Nanobody design against a DUF4258 domain-containing protein

A phenylalanine in a target loop marks this site on a DUF4258 domain-containing protein from Paenibacillaceae, with charged helices lying alongside. Every structure and outcome described here is computed, and none has been measured in an experiment.

Target sequence: MNQDDAILKVIKKLSDLGSYILTNHATDQRIVRGMSIQDVEDVLCNPTKIIRTDVINSISTYKIEGGFKKQRLAVEISGQNVVIVITAMD

Starting nanobody: QVQLQESGGGLVQAGGSLRLSCAASGYTVSSLNVGWYRQAPGKEREFVAAIYSRGNTLYADSVKGRFTISRDNAKNTVYLQMNSLKPEDTAVYYCAAKDADKVGDLYWGQGTQVTVSS

A model of the two together, with the target as the first chain:
């Protein structure tokens, strides 16, 4: 199992348990892009690949793609306990 | 590995109905997330409808209220009931599925042609 698959499995596991939150910015961006909360949940619970990983001050932000609509979110994993949705993106 | 076989496509007049079938093998359909996509000539493939292993569904806005996705576990088959068909619904319809408990891309069927005449 490669590192990307392990990260995606953690995101899915936490998201299936409801352990995710959206920042105010992510909420604004999902609305701008016409994404319902159901669309956001579809990506989080059914991630397919990591497009890019950004690391700032030892914090990794993952740009993931997922769901049936192949939509994209930037997320962080906080303490292996919560997925934080940072923004919605193209 | 899951294998998917679509059927039920054909030619229908506008306002008519068709039911597409997606028969799964290699997996129990209730363990899959299953979706329908369509592709018209010269256009990108687009999402139509999905049913998750838990039974919840998701629809594209363009088909809401006209199309219904359902599952028959005894026949290991997912259906797309398409009502009030429009010429804009003309496309090749693809079934796609993935194990609900795994990450990764979808497995695709070969597609079935739906043609809606005006």
């Amino acid at each position: 199992m490669n590192q990307d698959d392990a990260i995606l499995k953690v995101i899915k596991k936490l998201s299936d348990l409801g352990s995710y939150i959206l920042t105010n910015h992510a909420t604004d961006q999902r609305i701008v892009r016409g994404m319902s909360i159901q669309d956001v949940e579809d990506v989080l619970c059914n991630p397919t690949k990591i497009i890019r990983t950004d690391v700032i001050n030892s914090i990794s932000t993952y740009k993931i793609e997922g769901g049936f609509k192949k939509q994209r979110l930037a997320v962080e994993i906080s303490g292996q306990n919560v997925v934080i949705v940072i923004t919605a993106m193209d | 590995q899951v294998q998917l076989q679509e059927s039920g496509g054909g030619l229908v007049q506008a306002g008519g109905s068709l039911r597409l079938s997606c028969a799964a093998s290699g997996y129990t359909v209730s363990s899959l997330n299953v979706g329908w996509y369509r592709q018209a000539p010269g256009k990108e493939r687009e999402f139509v409808a999905a049913i998750y292993s838990r039974g919840n569904t998701l629809y594209a806005d363009s088909v809401k209220g006209r199309f219904t996705i359902s599952r028959d576990n005894a026949k290991n088959t997912v259906y797309l009931q398409m009502n009030s068909l429009k010429p804009e619904d003309t496309a090749v319809y693809y079934c796609a599925a993935k194990d609900a408990d795994k990450v990764g891309d979808l497995y695709w069927g070969q597609g079935t042609q739906v043609t809606v005449s005006s």

Numbering runs sequentially along each chain rather than following an antibody scheme. At the start, the binder's Asn33, Tyr37, Phe47, Ala50 and Tyr52 surround the target's Phe68, while its third binding loop, CDR3, reaches the helix bearing the target's Leu8, Lys9 and Lys12. All substitutions are in the binder, and each variant is compared with the parent, the best design so far.

1. What does Gly35Asn/Val103Thr/Gly104Ser/Asp105Pro do to the starting design? Predicted binding is sharply reduced, and no reliable pose emerges. In the parent, CDR3's Val103 rests against the target's Leu8, Lys9, Lys12 and Pro47, while the other three residues only graze the target. Threonine brings a hydroxyl to that largely nonpolar contact, and replacing glycines and adding proline may restrict the backbone.

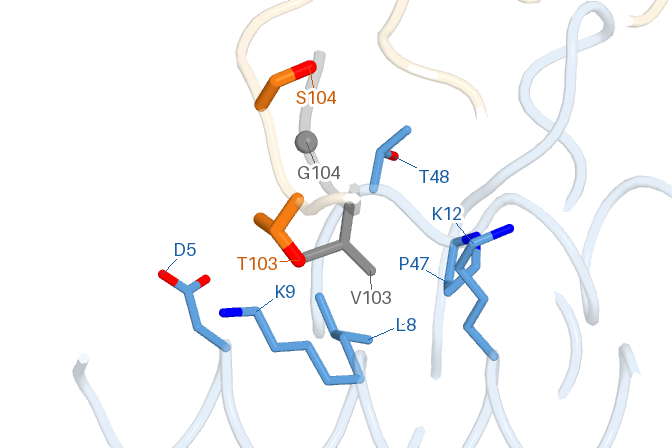
Val103Thr and Gly104Ser laid onto the parent's pose near target Leu8, Lys12 and Pro47, with old side chains gray, new ones orange and target residues blue. Here and below, any dashes link polar atoms that lie close in one sampled model; a bond that most other predictions lack is treated as absent in the text.

2. How does Tyr52Phe/Val103Phe/Gly104Leu fare? It is predicted to bind far more weakly, with no dependable placement. Phenylalanine at 52, in CDR2, cannot make tyrosine's hydrogen bond to the target's Asp42. The two larger CDR3 side chains may also crowd the target's Pro47, but the effects cannot be separated.

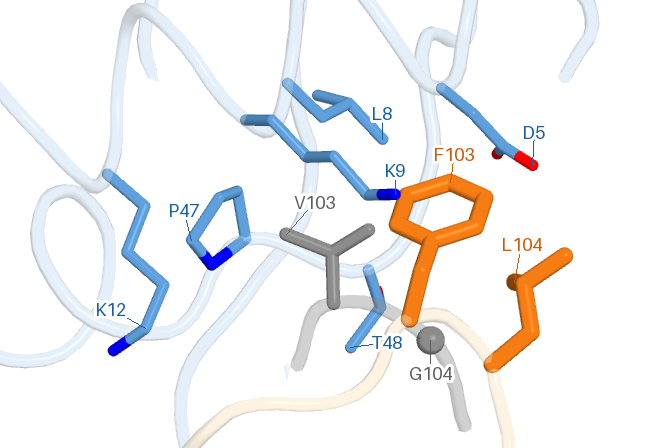
Val103Phe and Gly104Leu laid onto the parent's pose beside target Leu8, Pro47 and Thr48.

3. What follows from Gly35Ile/Arg54Ile/Lys98Gln/Asp101Trp? Computed binding goes down steeply, leaving the pose uncertain. None of the replaced residues holds the target firmly, so lost contacts do not explain it. Gly35, in CDR1, just brushes the target's Phe68, and a side chain there may take space the ring needs.

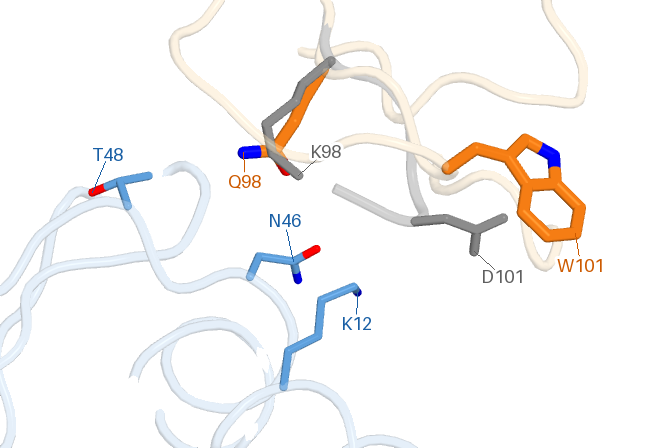
Lys98Gln and Asp101Trp laid onto the parent's pose near target Lys12, Asn46 and Thr48.

4. Where does Gly35Tyr/Leu58Tyr/Tyr59Thr/Val103Ile lead? Predicted binding is greatly reduced, and the complex has no convincing arrangement. Isoleucine keeps position 103 aliphatic, but a bulky ring replaces the glycine beside the target's Phe68. Another replaces CDR2's Leu58, which lies against the target's Gln38 and Lys69. Crowding at either place is plausible.

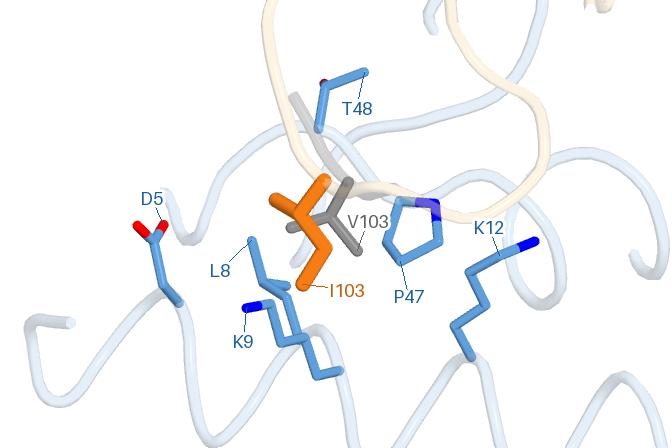
Val103Ile laid onto the parent's pose among target Leu8, Lys9, Lys12 and Pro47.

5. What is the effect of Leu58Val/Asp101Leu/Asp105Gly? The variant is predicted to bind much more weakly and lacks a trustworthy pose. Valine may be too short to cover the target's Gln38 and Lys69 as leucine does. Both CDR3 aspartates make only glancing contacts, though their charge could still suit this lysine-rich surface.

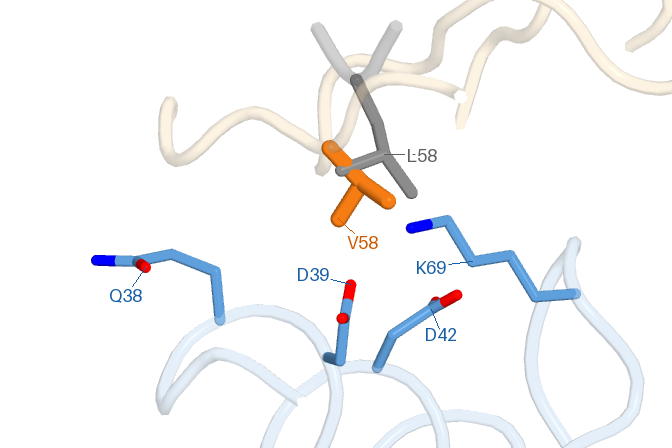
Leu58Val with target Gln38, Asp39, Asp42 and Lys69.

6. How does the parent respond to Asn33Lys/Gly35His/Ala50Lys/Lys102Arg? Computed binding goes down heavily, with no settled pose. Asn33, in CDR1, hydrogen-bonds to the target's Asn46 and joins CDR2's Ala50 against the target's Phe68. Two long, charged lysines and a histidine probably fit poorly around that nonpolar ring. The exchange at 102 preserves charge at a marginal contact.

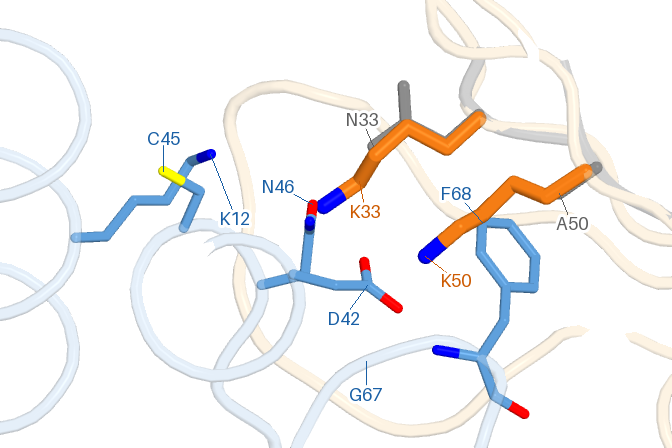
Asn33Lys and Ala50Lys laid onto the parent's pose near target Asn46, Gly67 and Phe68.

7. What comes of Tyr52Asn/Val103Glu? Predicted binding is severely reduced, and no pose is convincing. Asparagine removes the ring lying on the target's Asp42 and Phe68. Glutamate might seem a partner for the target's Lys9 and Lys12, but it also brings charge up to Leu8 and Pro47. Both substitutions give up nonpolar surface, which may be the cost.

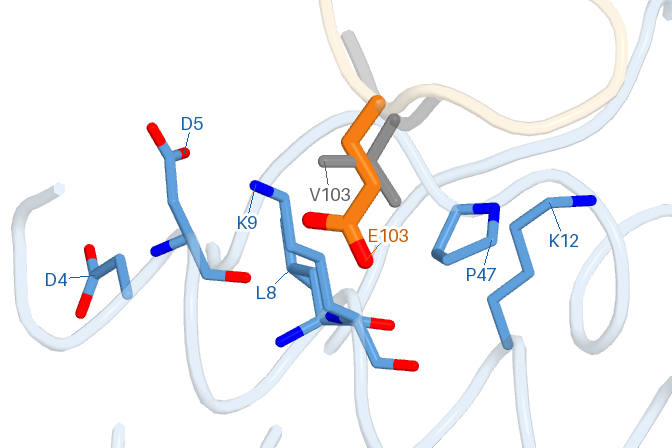
Val103Glu laid onto the parent's pose near target Asp5, Leu8, Lys9 and Lys12.

8. What happens with Tyr52Trp/Val103Ile? This variant is predicted to bind more tightly and becomes the parent. Trp52 trades tyrosine's hydrogen bond and Phe68 contact for packing across the target's Glu41, Asp42 and Cys45. Ile103 meets the same residues as valine, with an extra carbon. The binder's Leu58 gains contact with Asp42, while its Thr57 loses a backbone hydrogen bond to the target's Gln38. Broader packing may account for the gain, though neither substitution is tested alone.

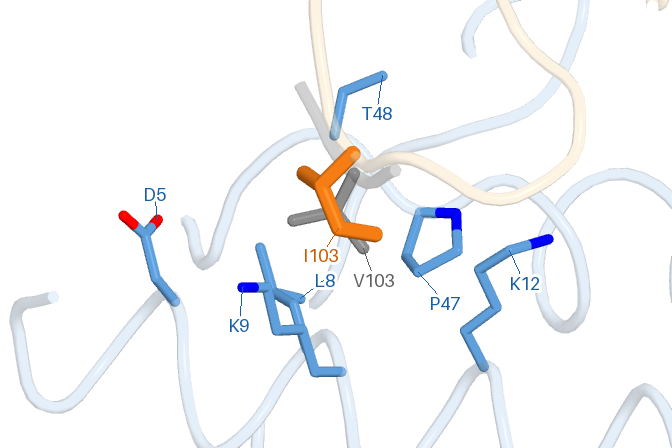
Val103Ile among target Leu8, Lys9, Lys12 and Pro47.

9. How does Asn33Ser/Trp52Phe/Ser53Arg compare with this parent? Computed binding goes down markedly, and the placement is unreliable. The side chains facing the target's Asn46 and Asp42 both shrink, which could loosen the fit. CDR2's Ser53 has no persistent contact to lose, and without a pose the arginine's role cannot be judged.

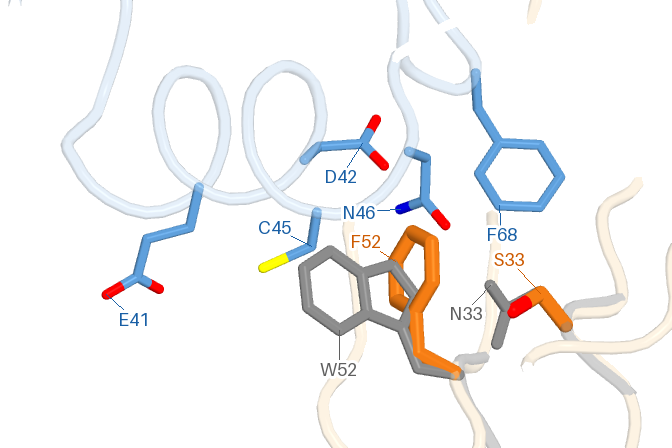
Trp52Phe and Asn33Ser laid onto the parent's pose near target Asp42, Asn46 and Phe68.

10. What does Asn33Thr/Tyr59Ile bring? It is predicted to bind far more weakly, without a credible pose. Branched threonine may sit differently from asparagine against the target's Asn46 and Phe68. CDR2's Tyr59 hydrogen-bonds to the target's Lys69 through its backbone, which isoleucine also has, so any harm there is probably indirect.

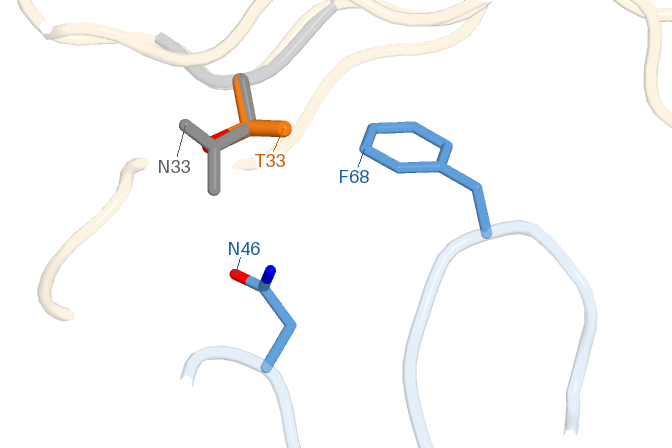
Asn33Thr laid onto the parent's pose beside target Asn46 and Phe68.

11. What results from Trp52Phe/Ser53Arg/Lys98Tyr? Predicted binding is improved, and all three substitutions are carried forward. Phe52 lies on the target's Asp42 and Phe68, and Arg53 forms a salt bridge with its Asp16. In CDR3, where Lys98 hardly reached the target's Asn46, Tyr98 covers Asn46, Thr48, Gly67 and Phe68 and hydrogen-bonds to the Gly67 backbone. The binder's Asp105 also pairs with the target's Lys70, although Ile103 leaves Pro47. Variant 9 shares the substitutions at 52 and 53, so the difference between the two lies in gaining Tyr98, keeping Asn33, or both.

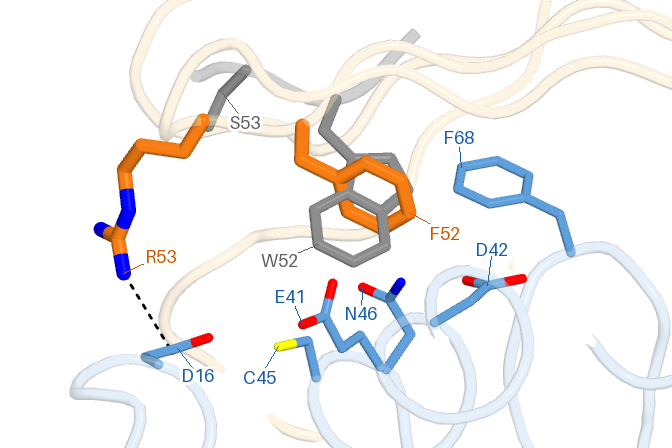
Trp52Phe and Ser53Arg with target Asp16, Asp42, Asn46 and Phe68.

12. How does Asn33Ser/Leu106Gln affect the design? Computed binding goes down a long way, and the pose becomes doubtful. Asn33 and CDR3's Leu106 both touch the target's Phe68, so a shorter residue and a more polar one could thin its cover. That is only a tentative explanation, since serine can still hydrogen-bond and pack.

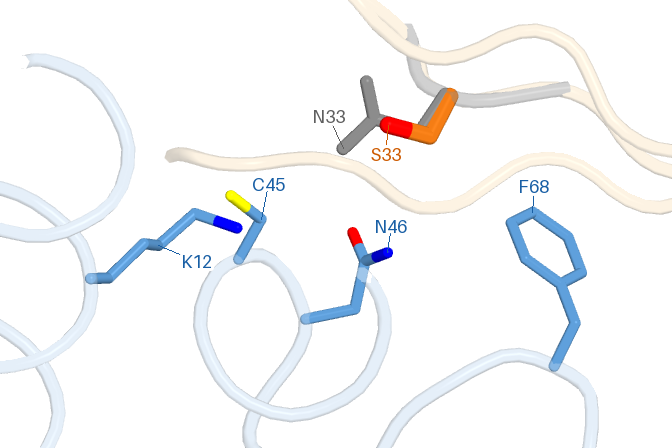
Asn33Ser laid onto the parent's pose near target Asn46 and Phe68.

13. What about Tyr98Lys/Ile103Val? Restoring these two starting residues leaves predicted binding strongly reduced, with no secure pose. Flexible lysine probably cannot replace tyrosine's broad contact with the target's Gly67 and Phe68, and valine offers less surface to its Leu8, Lys9 and Lys12.

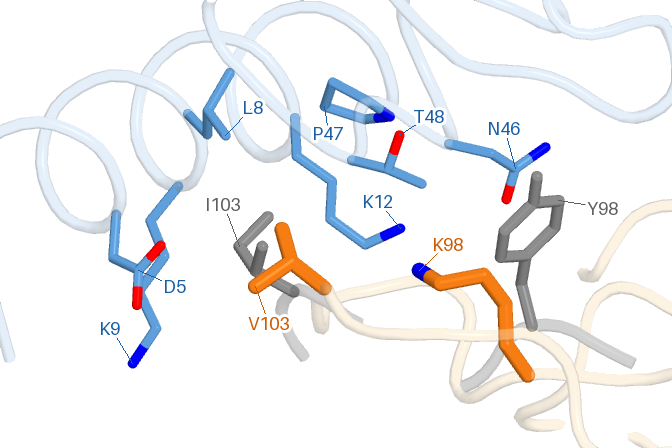
Ile103Val and Tyr98Lys laid onto the parent's pose near target Leu8, Lys12, Asn46 and Thr48.

14. How does Tyr98Phe/Ala100Pro turn out? The variant is predicted to bind much more weakly, and its pose is uncertain. Phenylalanine keeps the ring but lacks the hydroxyl that presumably bonds to the target's Gly67 backbone. Ala100 only skims the target's Lys12 and Asp16, yet proline could reshape CDR3, so the hydroxyl cannot be singled out.

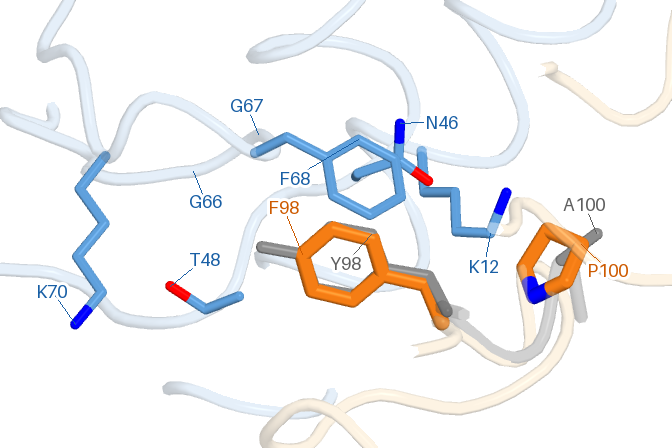
Tyr98Phe and Ala100Pro with target Lys12, Asn46, Gly67 and Phe68.

15. What does Phe52Tyr/Tyr98Lys/Lys102Thr/Ile103Val produce? Computed binding goes down sharply. Tyr52 regains the hydrogen bond to the target's Asp42, and positions 102 and 103 keep their partners. However, Lys98 makes no lasting contact, and the binder's Arg53 loses its salt bridge to the target's Asp16. The regained bond apparently cannot offset these losses.

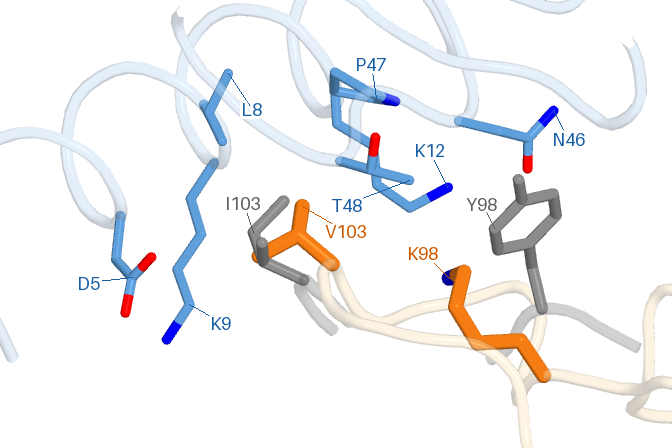
Ile103Val and Tyr98Lys with target Leu8, Lys12, Asn46 and Thr48.

16. What is the outcome of Ser31Lys/Asn33Ser/Asn56Ser/Leu106Gln? Predicted binding is improved, and the variant replaces the parent. Ser33 keeps the hydrogen bond to the target's Asn46 and the contact with Phe68, from which Gln106 mostly withdraws. In CDR2, Ser56 turns a faint contact with the target's Glu41 into a hydrogen bond, and Phe52 now reaches Glu41 too. The binder's Arg53 packs against the target's Lys12 despite their like charges, while the Asp105 salt bridge is lost. This is variant 12 plus Ser31Lys/Asn56Ser, so that pair makes the difference. Ser56 is the likelier contributor, since CDR1's Lys31 has no stable target contact.

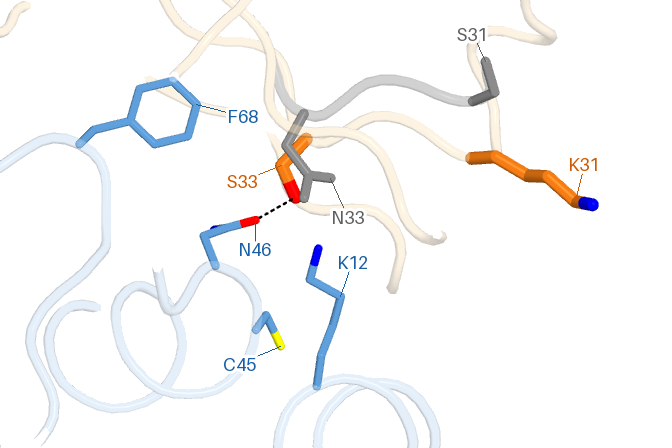
Asn33Ser and Ser31Lys with target Lys12, Cys45, Asn46 and Phe68.

Variant 16 is the best design overall. It has a confidently modelled interface and is predicted to bind far more tightly than the start, carrying Ser31Lys/Asn33Ser/Tyr52Phe/Ser53Arg/Asn56Ser/Lys98Tyr/Val103Ile/Leu106Gln.

Final sequence: QVQLQESGGGLVQAGGSLRLSCAASGYTVSKLSVGWYRQAPGKEREFVAAIFRRGSTLYADSVKGRFTISRDNAKNTVYLQMNSLKPEDTAVYYCAAYDADKIGDQYWGQGTQVTVSS

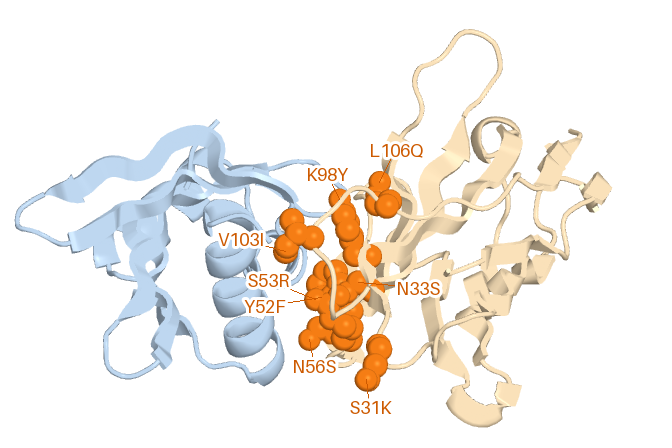
The whole final complex, with the target pale blue, the binder pale orange and side chains that differ from the start as orange spheres.

The predictions favor enclosing the target's Phe68 with aromatic binder residues (framework Tyr37 and Phe47, plus Phe52 and Tyr98) and small ones (Gly35, Ala50, and serine or asparagine at 33, bonded to the target's Asn46). Tyrosine suits 98, where it combines packing with hydrogen bonds to the target's Gly67 and Lys70. In CDR2, they favor Arg53 and Arg54 pairing with the target's Asp16 and Glu41, Ser56 bonding to Glu41, and Leu58 covering Gln38 and Asp42. Position 103 suits a branched aliphatic residue against the target's Leu8 and Lys9.

The predictions argue against side chains at 35, lysine at 33 or 50, polar or aromatic residues at 103, proline at 100 or 105, and giving up Tyr98. Each warning comes from combined substitutions, and context matters: Phe52, Ser33 and Gln106 all appear both in much weaker predicted binders and in the best design.